Biochemist: The target is an XRE-family transcriptional regulator from Rhodobacterales, possibly just one domain of it, and the binder is a nanobody.

Target sequence: MPHPVDIHVGKRIRTRRWTVDETQKYLAEKVGVKCQQIQNYEVASNRVSASRLWDISKVLGVDVTYFFEGFDPRQETSDTHEFHRTASQEKEAIALVQSYYKIPKHQRPIFLQLAKSLTDNTPAD

Starting nanobody: QVQLQESGGGSVQPGGSLTLSCAASGYTDKYYSIGWFRQAPGKENEGVAAIFFYEGTTTYADSVKGRFTISRDNAKDTVYLRMNSLKPEDTAIYYCASGLSIRLRRGRWSYWGQGTQVTVSS

The two are predicted to dock like this:
Amino acid sequence: MPHPVDIHVGKRIRTRRWTVDETQKYLAEKVGVKCQQIQNYEVASNRVSASRLWDISKVLGVDVTYFFEGFDPRQETSDTHEFHRTASQEKEAIALVQSYYKIPKHQRPIFLQLAKSLTDNTPAD
Amino acid sequence: QVQLQESGGGSVQPGGSLTLSCAASGYTDKYYSIGWFRQAPGKENEGVAAIFFYEGTTTYADSVKGRFTISRDNAKDTVYLRMNSLKPEDTAIYYCASGLSIRLRRGRWSYWGQGTQVTVSS
């Protein structure tokens, strides 16, 4: 069972790598590992050593503390057993946020209410 | 809104030195990069050097390694390009740009300054 911090760090690596539009292959080449190792870090199937995390921070242009930002032991523990987000799910979230802010400001609360109601759907057909 | 302002351009003889400055403002996130690009008459735009502003890692084009130094002053939100041993081939309009990567050819550079002229001639 992966440590909750390893899961969070892996998510932060993936999110930053996507933000700067870089491939796992490029990151792997720059830190001197196989591409699969980057995938394993991002999904927390392997732990990231402190020195490797430092190297990753230099390639991605952040302080090493970036990878720990937003960790809440109470919340991450409750969330770590539900699911693992795919690359397509993260890209979808970014696109959704960008579209949301194009909605006229007075209509945004209506959109949020609709989104909440859809999450309460029960299976039909 | 991100804004970039170049300064420090001018004319110099071969072998001389100049320092360009890029003042940056309007960022909402500290994790950004600043790069210098140049366009000579009749030539394509070329990446020269880049830096992750707060983290500090740099990269250089092969054509300028050992002669140019990129640096930053975090207190002033300013990036510098110190250009030594200037050659006539360095004559170009130099642009400051901002993005999230320091890769000169494949990085995304979303914001650009207006450019400053550097002329190296005897």
């Amino acid at each position: 069972m992966p440590h909750p911090v390893d899961i969070h760090v892996g998510k932060r690596i993936r999110t930053r790598r996507w933000t700067v539009d870089e491939t796992q292959k490029y990151l792997a080449e720059k830190v001197g590992v196989k591409c699969q190792q980057i995938q394993n870090y991002e999904v927390a199937s392997n732990r990231v050593s402190a020195s490797r995390l430092w190297d990753i921070s230099k390639v991605l242009g952040v302080d090493v503390t970036y990878f720990f930002e937003g960790f809440d032991p109470r919340q991450e523990t409750s969330d770590t057993h539900e699911f693992h987000r795919t690359a397509s799910q993260e890209k979808e979230a970014i696109a959704l946020v960008q579209s949301y802010y194009k909605i006229p400001k007075h209509q945004r609360p209506i959109f949020l209410q609709l989104a909440k109601s859809l999450t309460d759907n029960t299976p039909a057909d | 809104q991100v804004q970039l302002q170049e300064s420090g351009g001018g004319s110099v003889q071969p072998g001389g030195s100049l320092t360009l400055s890029c003042a940056a403002s309007g960022y909402t996130d500290k994790y950004y990069s600043i790069g210098w690009f140049r366009q000579a008459p009749g030539k394509e735009n070329e990446g020269v050097a880049a830096i992750f502003f707060y983290e500090g890692t740099t990269t250089y084009a092969d054509s300028v390694k050992g002669r140019f130094t990129i640096s930053r002053d975090n207190a002033k939100d300013t990036v510098y390009l110190r250009m030594n041993s200037l050659k006539p081939e360095d004559t170009a309009i130099y642009y400051c740009a901002s993005g999230l990567s320091i890769r000169l050819r494949r990085g995304r550079w979303s914001y650009w300054g207006q450019g400053t002229q550097v002329t190296v001639s005897s």

Where is the site?

Structural biologist: It spans helices and adjoining loops, mainly around target residues 16–26 and 57–69. Both chains are numbered sequentially, without an antibody scheme. All structures and binding outcomes here are computed predictions, not experimental measurements.

Biochemist: We begin with Phe52→Glu in the binder's CDR2, where the ring rests against target Leu60 and Gly61. Does it hurt predicted binding?

Structural biologist: Yes, severely, so the starting design remains the current lead. The model cannot place the variant reliably. Probably a charged group is a poor substitute for a ring covering a largely nonpolar patch.

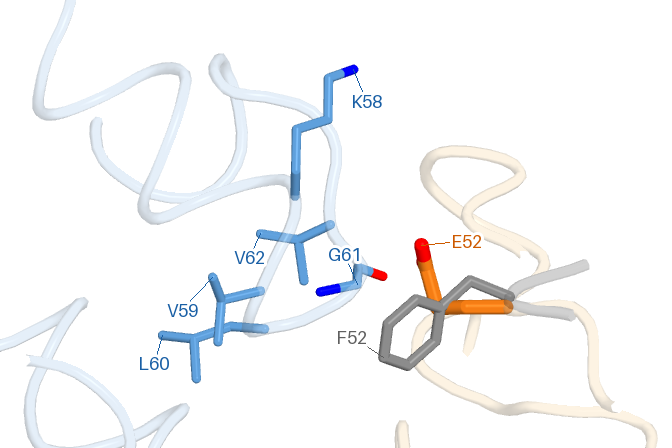
Phe52→Glu laid onto the earlier pose near target Leu60 and Gly61, with the old side chain gray, the new one orange and target residues blue. These views use one predicted model apiece and draw its polar contacts as dashes; the description keeps to bonds found in a majority of the models.

Biochemist: If Phe52→Tyr + Ser101→Thr were the only difference, would predicted binding stay the same?

Structural biologist: Phe52 covers that patch, while Ser101 in CDR3 grazes target Glu22. Predicted binding increases, and this becomes the current lead. Tyr52 keeps the packing and adds a hydrogen bond to the backbone of target Val59, whereas Thr101 still only grazes Glu22. The new bond is a plausible cause, though the mutations aren't tested separately.

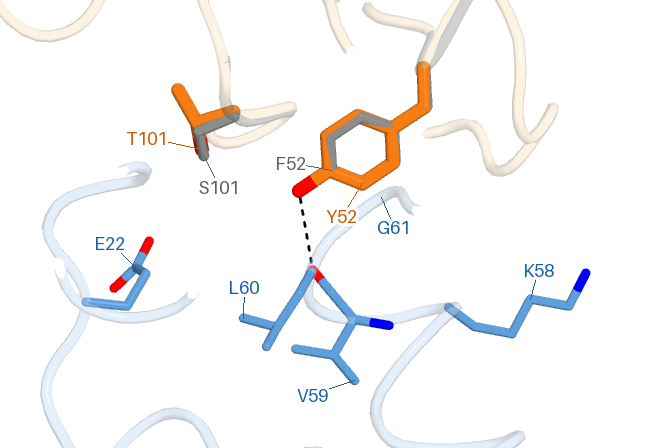
Phe52→Tyr + Ser101→Thr near target Glu22, Val59, Leu60 and Gly61, with the old binder laid onto the new pose.

Biochemist: In the model, does Glu55→Phe + Leu100→Phe tighten or loosen the complex?

Structural biologist: Glu55 forms a salt bridge with target Lys58 and lies against Gly61 and Val62; Leu100 sits on target Thr19 and Val20. The pair loosens the modelled complex greatly, leaving no dependable pose. Lost charge pairing, added bulk or both could be responsible.

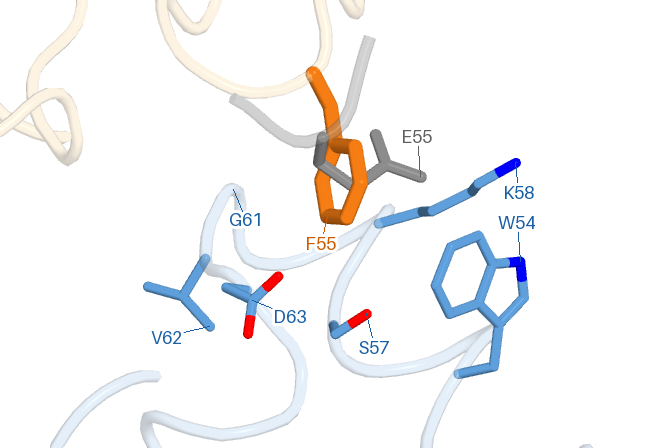
Glu55→Phe beside target Lys58, Gly61 and Val62.

Biochemist: Tyr54→Thr removes a CDR2 ring that leans on target Asp63. Is that expected to hurt binding?

Structural biologist: No, it is predicted to help, and Thr54 joins Tyr52 and Thr101 in the current lead. Threonine hardly reaches Asp63. Perhaps the smaller side chain leaves that carboxylate better hydrated, but the contacts alone don't explain the gain.

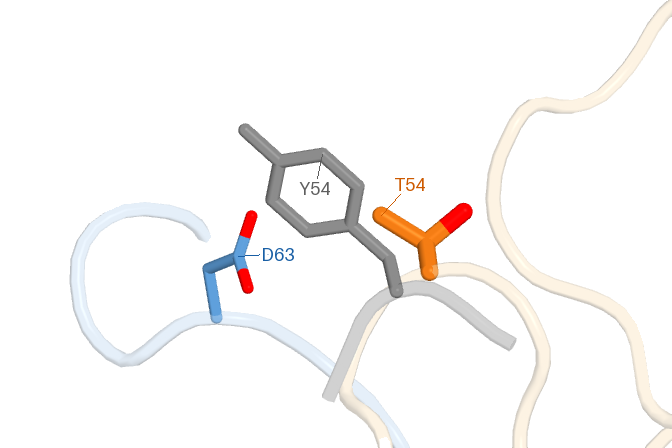
Tyr54→Thr beside target Asp63.

Biochemist: Would modelled binding hold steady with Thr101→Asn + Arg108→Lys, both in CDR3?

Structural biologist: Thr101 skims target Glu22, while Arg108 forms a salt bridge with it and hydrogen-bonds to the target backbone at Val20 and Asp21. Modelled binding decreases. Asn101 gains a bond to the Val20 backbone, but Lys108 merely brushes Asp21. Lysine keeps the charge, yet may be unable to replace arginine's spread of hydrogen-bond donors.

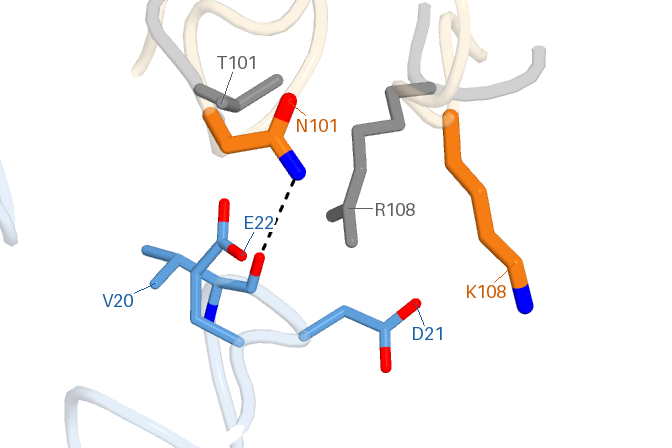
Thr101→Asn + Arg108→Lys near target Val20, Asp21 and Glu22.

Biochemist: Leu100→Gln + Arg108→Ser changes that arginine and the leucine on target Thr19 and Val20. Is the computed complex tighter or looser?

Structural biologist: The prediction is much looser. Gln100 touches target Thr19 and hydrogen-bonds to Arg16, but Ser108 scarcely reaches the target. Other contacts shift too, and binder Tyr52 loses its backbone bond. The new polar contacts apparently cannot make up for what is lost.

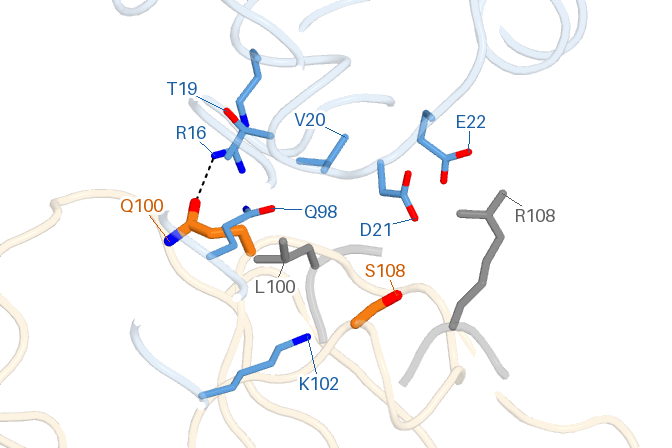
Leu100→Gln + Arg108→Ser near target Arg16, Thr19, Val20, Asp21 and Glu22.

Biochemist: Does Glu55→Thr, replacing the partner of target Lys58, hurt predicted binding?

Structural biologist: Yes, it does. Thr55 still lies against target Gly61 and Val62 but no longer engages Lys58, which suggests that the salt bridge contributes something this packing cannot.

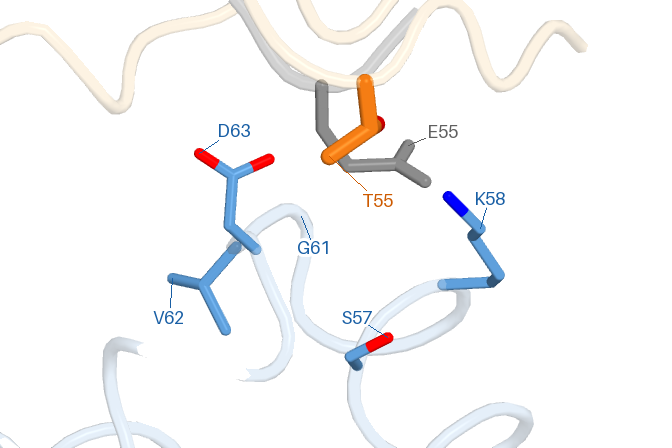
Glu55→Thr near target Lys58, Gly61 and Val62.

Biochemist: If Thr28→Leu + Tyr31→Ile in CDR1 were the only change, would predicted binding remain the same?

Structural biologist: Thr28 has no lasting contact, whereas Tyr31 nestles against target Val62, Asp63 and Tyr66. Predicted binding falls sharply, and the binder's placement becomes uncertain. I suspect the missing ring, although this round cannot separate the mutations.

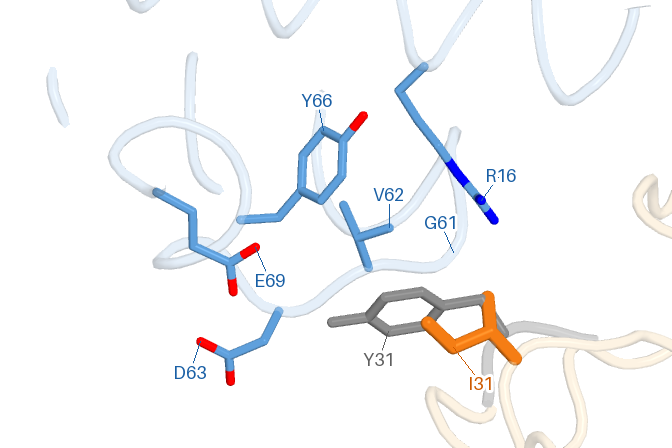
Tyr31→Ile beside target Val62, Asp63 and Tyr66.

Biochemist: Tyr31→Ser alone takes the ring from that same patch. Does the modelled complex tighten or loosen?

Structural biologist: It loosens greatly, again without a trustworthy pose. This time position 31 is isolated. Serine retains a hydroxyl, so the likely loss is the reach and broad packing surface of the ring.

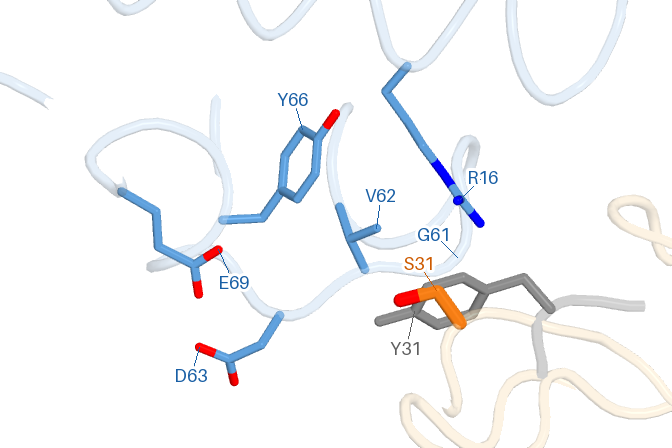
Tyr31→Ser beside target Val62, Asp63 and Tyr66.

Biochemist: Leu100→Ala trims the side chain on target Thr19 and Val20. Does that hurt binding in the model?

Structural biologist: Yes, predicted binding weakens. Ala100 still touches Val20 but lets go of Thr19. It is probably too short to cover this part of the helix.

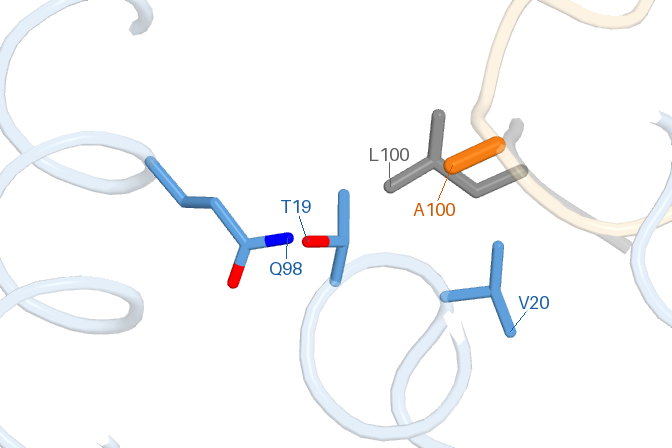
Leu100→Ala near target Thr19 and Val20.

Biochemist: Tyr52→Ala replaces the residue that lies along target Val59, Leu60 and Gly61 and bonds to the backbone there. Would computed binding be unchanged?

Structural biologist: No, it would decrease. Ala52 reaches only Gly61. Some polar contacts appear elsewhere, but binder Leu100 comes off target Thr19 and Val20, so the ring may help seat the nanobody as well as cover its own patch.

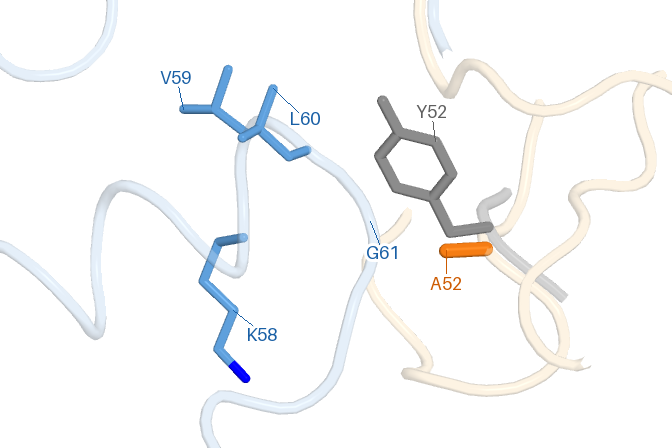
Tyr52→Ala beside target Val59, Leu60 and Gly61.

Biochemist: Does the model give a tighter or looser complex for Thr28→Gln + Arg108→Tyr?

Structural biologist: Thr28 has no steady partner, and Arg108 holds the target from Val20 to Glu22. The modelled complex is far looser. Gln28 finds no partner either, and Tyr108 only grazes Glu22. Losing arginine's polar network is the likelier cause, though it isn't isolated.

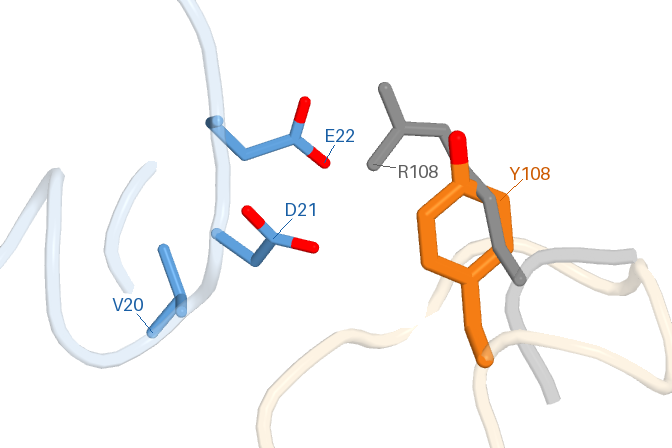
Arg108→Tyr near target Val20, Asp21 and Glu22.

Biochemist: Glu55→Lys reverses the charge paired with target Lys58. Does predicted binding suffer?

Structural biologist: Yes, heavily. Lys55 hydrogen-bonds to target Ser57, but the salt bridge is gone, and binder Leu100 loses its packing. The penalty exceeds that of neutral threonine, consistent with repulsion between the two lysines.

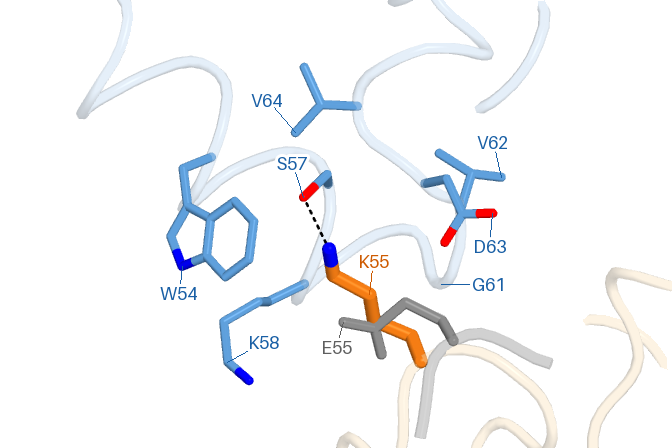
Glu55→Lys beside target Ser57, Lys58 and Gly61.

Biochemist: With Tyr52→Asp + Arg108→Tyr, would predicted binding match the current lead's?

Structural biologist: Both old residues bond to target backbone, Tyr52 at Val59 and Arg108 at Val20 and Asp21. Predicted binding drops steeply, and no reliable arrangement emerges. Either mutation could contribute, since an acid at 52 and a pair containing Tyr108 each fare badly in earlier rounds.

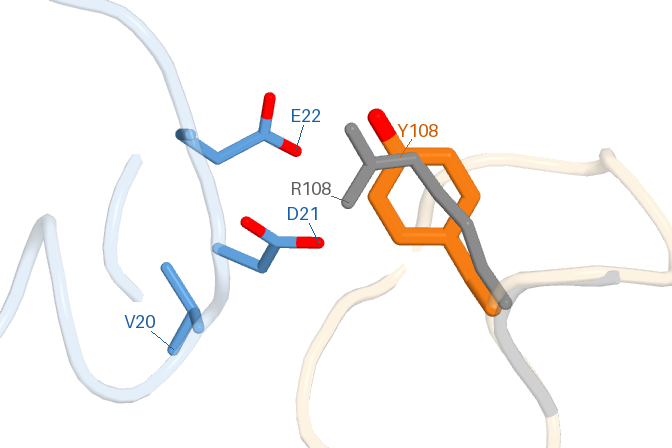
Arg108→Tyr laid onto the earlier pose near target Val20, Asp21 and Glu22.

Biochemist: Does Thr101→Ala + Arg103→Leu tighten or loosen the modelled complex?

Structural biologist: Thr101 brushes target Glu22, while Arg103 forms a salt bridge with it and rests on target Tyr26. The complex is predicted to loosen greatly. Ala101 skims target Val20, and Leu103 keeps the packing without the charge. Binder Arg106 now pairs with Glu22, while binder Arg108 loses its salt bridge and backbone bonds, suggesting a disturbance that spreads through CDR3.

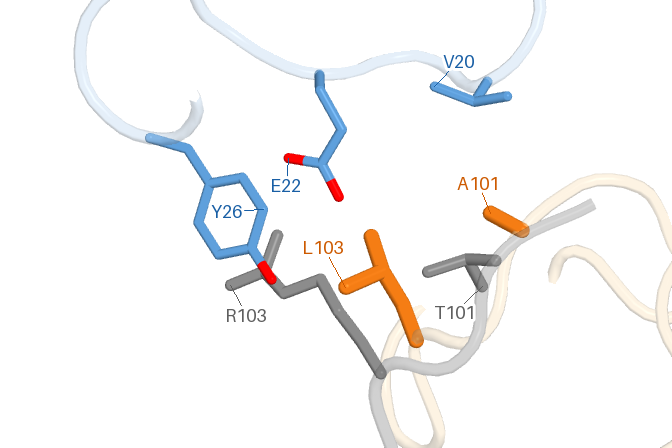
Thr101→Ala + Arg103→Leu near target Val20, Glu22 and Tyr26.

Biochemist: Is Tyr31→Arg + Arg103→Trp expected to hurt binding?

Structural biologist: Tyr31 covers target Val62, Asp63 and Tyr66, and Arg103 engages target Glu22 and Tyr26. Replacing both hurts predicted binding badly, and the pose is too uncertain to read. Arginine may fit the ring's patch poorly, and tryptophan cannot form a salt bridge, but their shares are unknown.

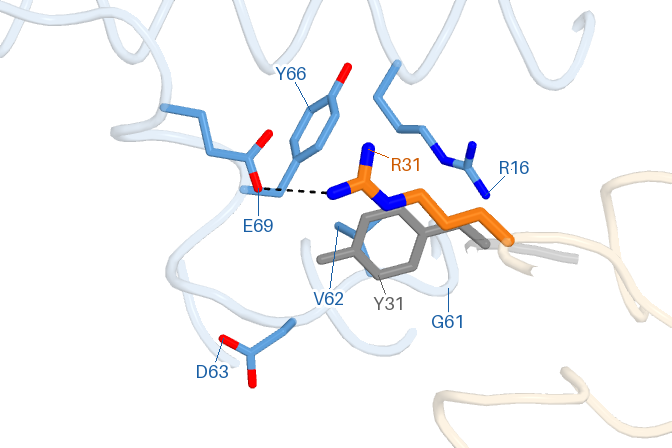
Tyr31→Arg beside target Val62, Asp63 and Tyr66.

Biochemist: Thr28→Tyr enlarges a residue with no consistent contact. With only that difference, would modelled binding remain the same?

Structural biologist: Yes, about the same, so the current lead keeps Thr28. Tyr28 reaches the target's Tyr101, but this contact may be too peripheral to matter.

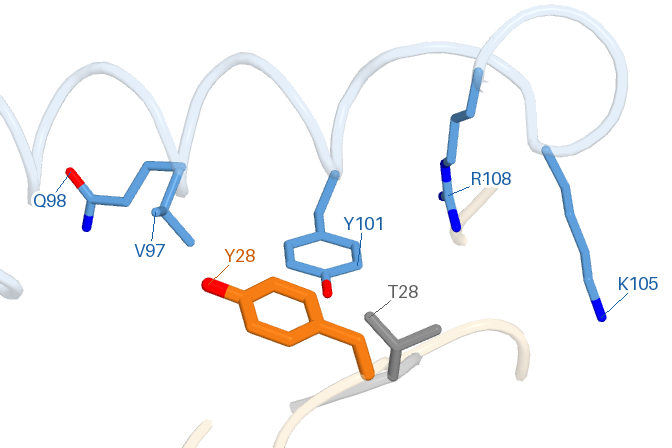
Thr28→Tyr near target Gln98, Tyr101 and Lys105.

Biochemist: In the model, does Arg103→Gln + Tyr111→Glu tighten or loosen the complex?

Structural biologist: Arg103 holds target Glu22 and Tyr26, while Tyr111 lightly touches target Tyr101 and Lys102. The modelled complex loosens. Gln103 stays on Tyr26, and both it and binder Thr101 hydrogen-bond to Glu22; Glu111 has no stable contact. Neutral bonds may not replace the salt bridge, though Glu111 could also carry a cost.

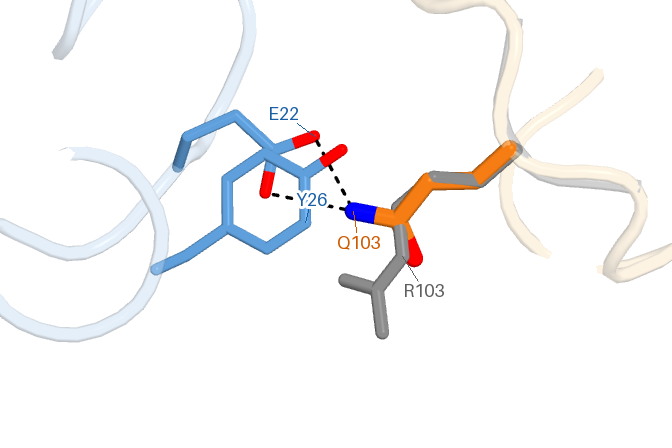
Arg103→Gln near target Glu22 and Tyr26, with the old binder laid onto the new pose.

Biochemist: Which design comes out best overall?

Structural biologist: The one carrying Phe52→Tyr + Tyr54→Thr + Ser101→Thr. It is predicted to bind better than the start, with moderate confidence in its interface.

Final sequence: QVQLQESGGGSVQPGGSLTLSCAASGYTDKYYSIGWFRQAPGKENEGVAAIYFTEGTTTYADSVKGRFTISRDNAKDTVYLRMNSLKPEDTAIYYCASGLTIRLRRGRWSYWGQGTQVTVSS

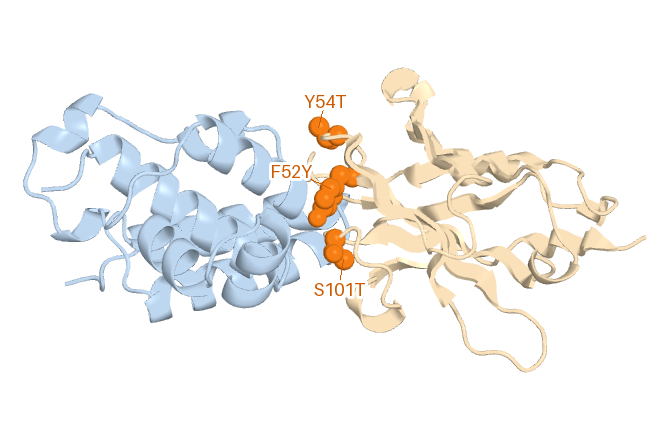
The whole final complex, with the target pale blue, the binder pale orange, and binder Tyr52, Thr54 and Thr101 as orange spheres.

Biochemist: So what does this target want from a binder?

Structural biologist: The predictions favor aromatic rings at binder positions 31 and 52: Tyr31 against target Val62, Asp63 and Tyr66, and Tyr52 along target Val59 to Gly61, where it also bonds to the backbone. They favor an acid at 55 facing target Lys58, a leucine-sized hydrophobe at 100 over target Thr19 and Val20, and threonine over tyrosine at 54. Arginines at 103 and 108 appear to suit the target's acidic Asp21–Glu22 loop, although that evidence comes entirely from paired mutations.

They argue against shrinking binder residues 31, 52 or 100, putting an acid at 52 or a positive charge at 55, and giving up either arginine. Extra contacts alone are no guide, since several variants gain hydrogen bonds yet lose predicted affinity. The favored design keeps its packing and its charge pairs together.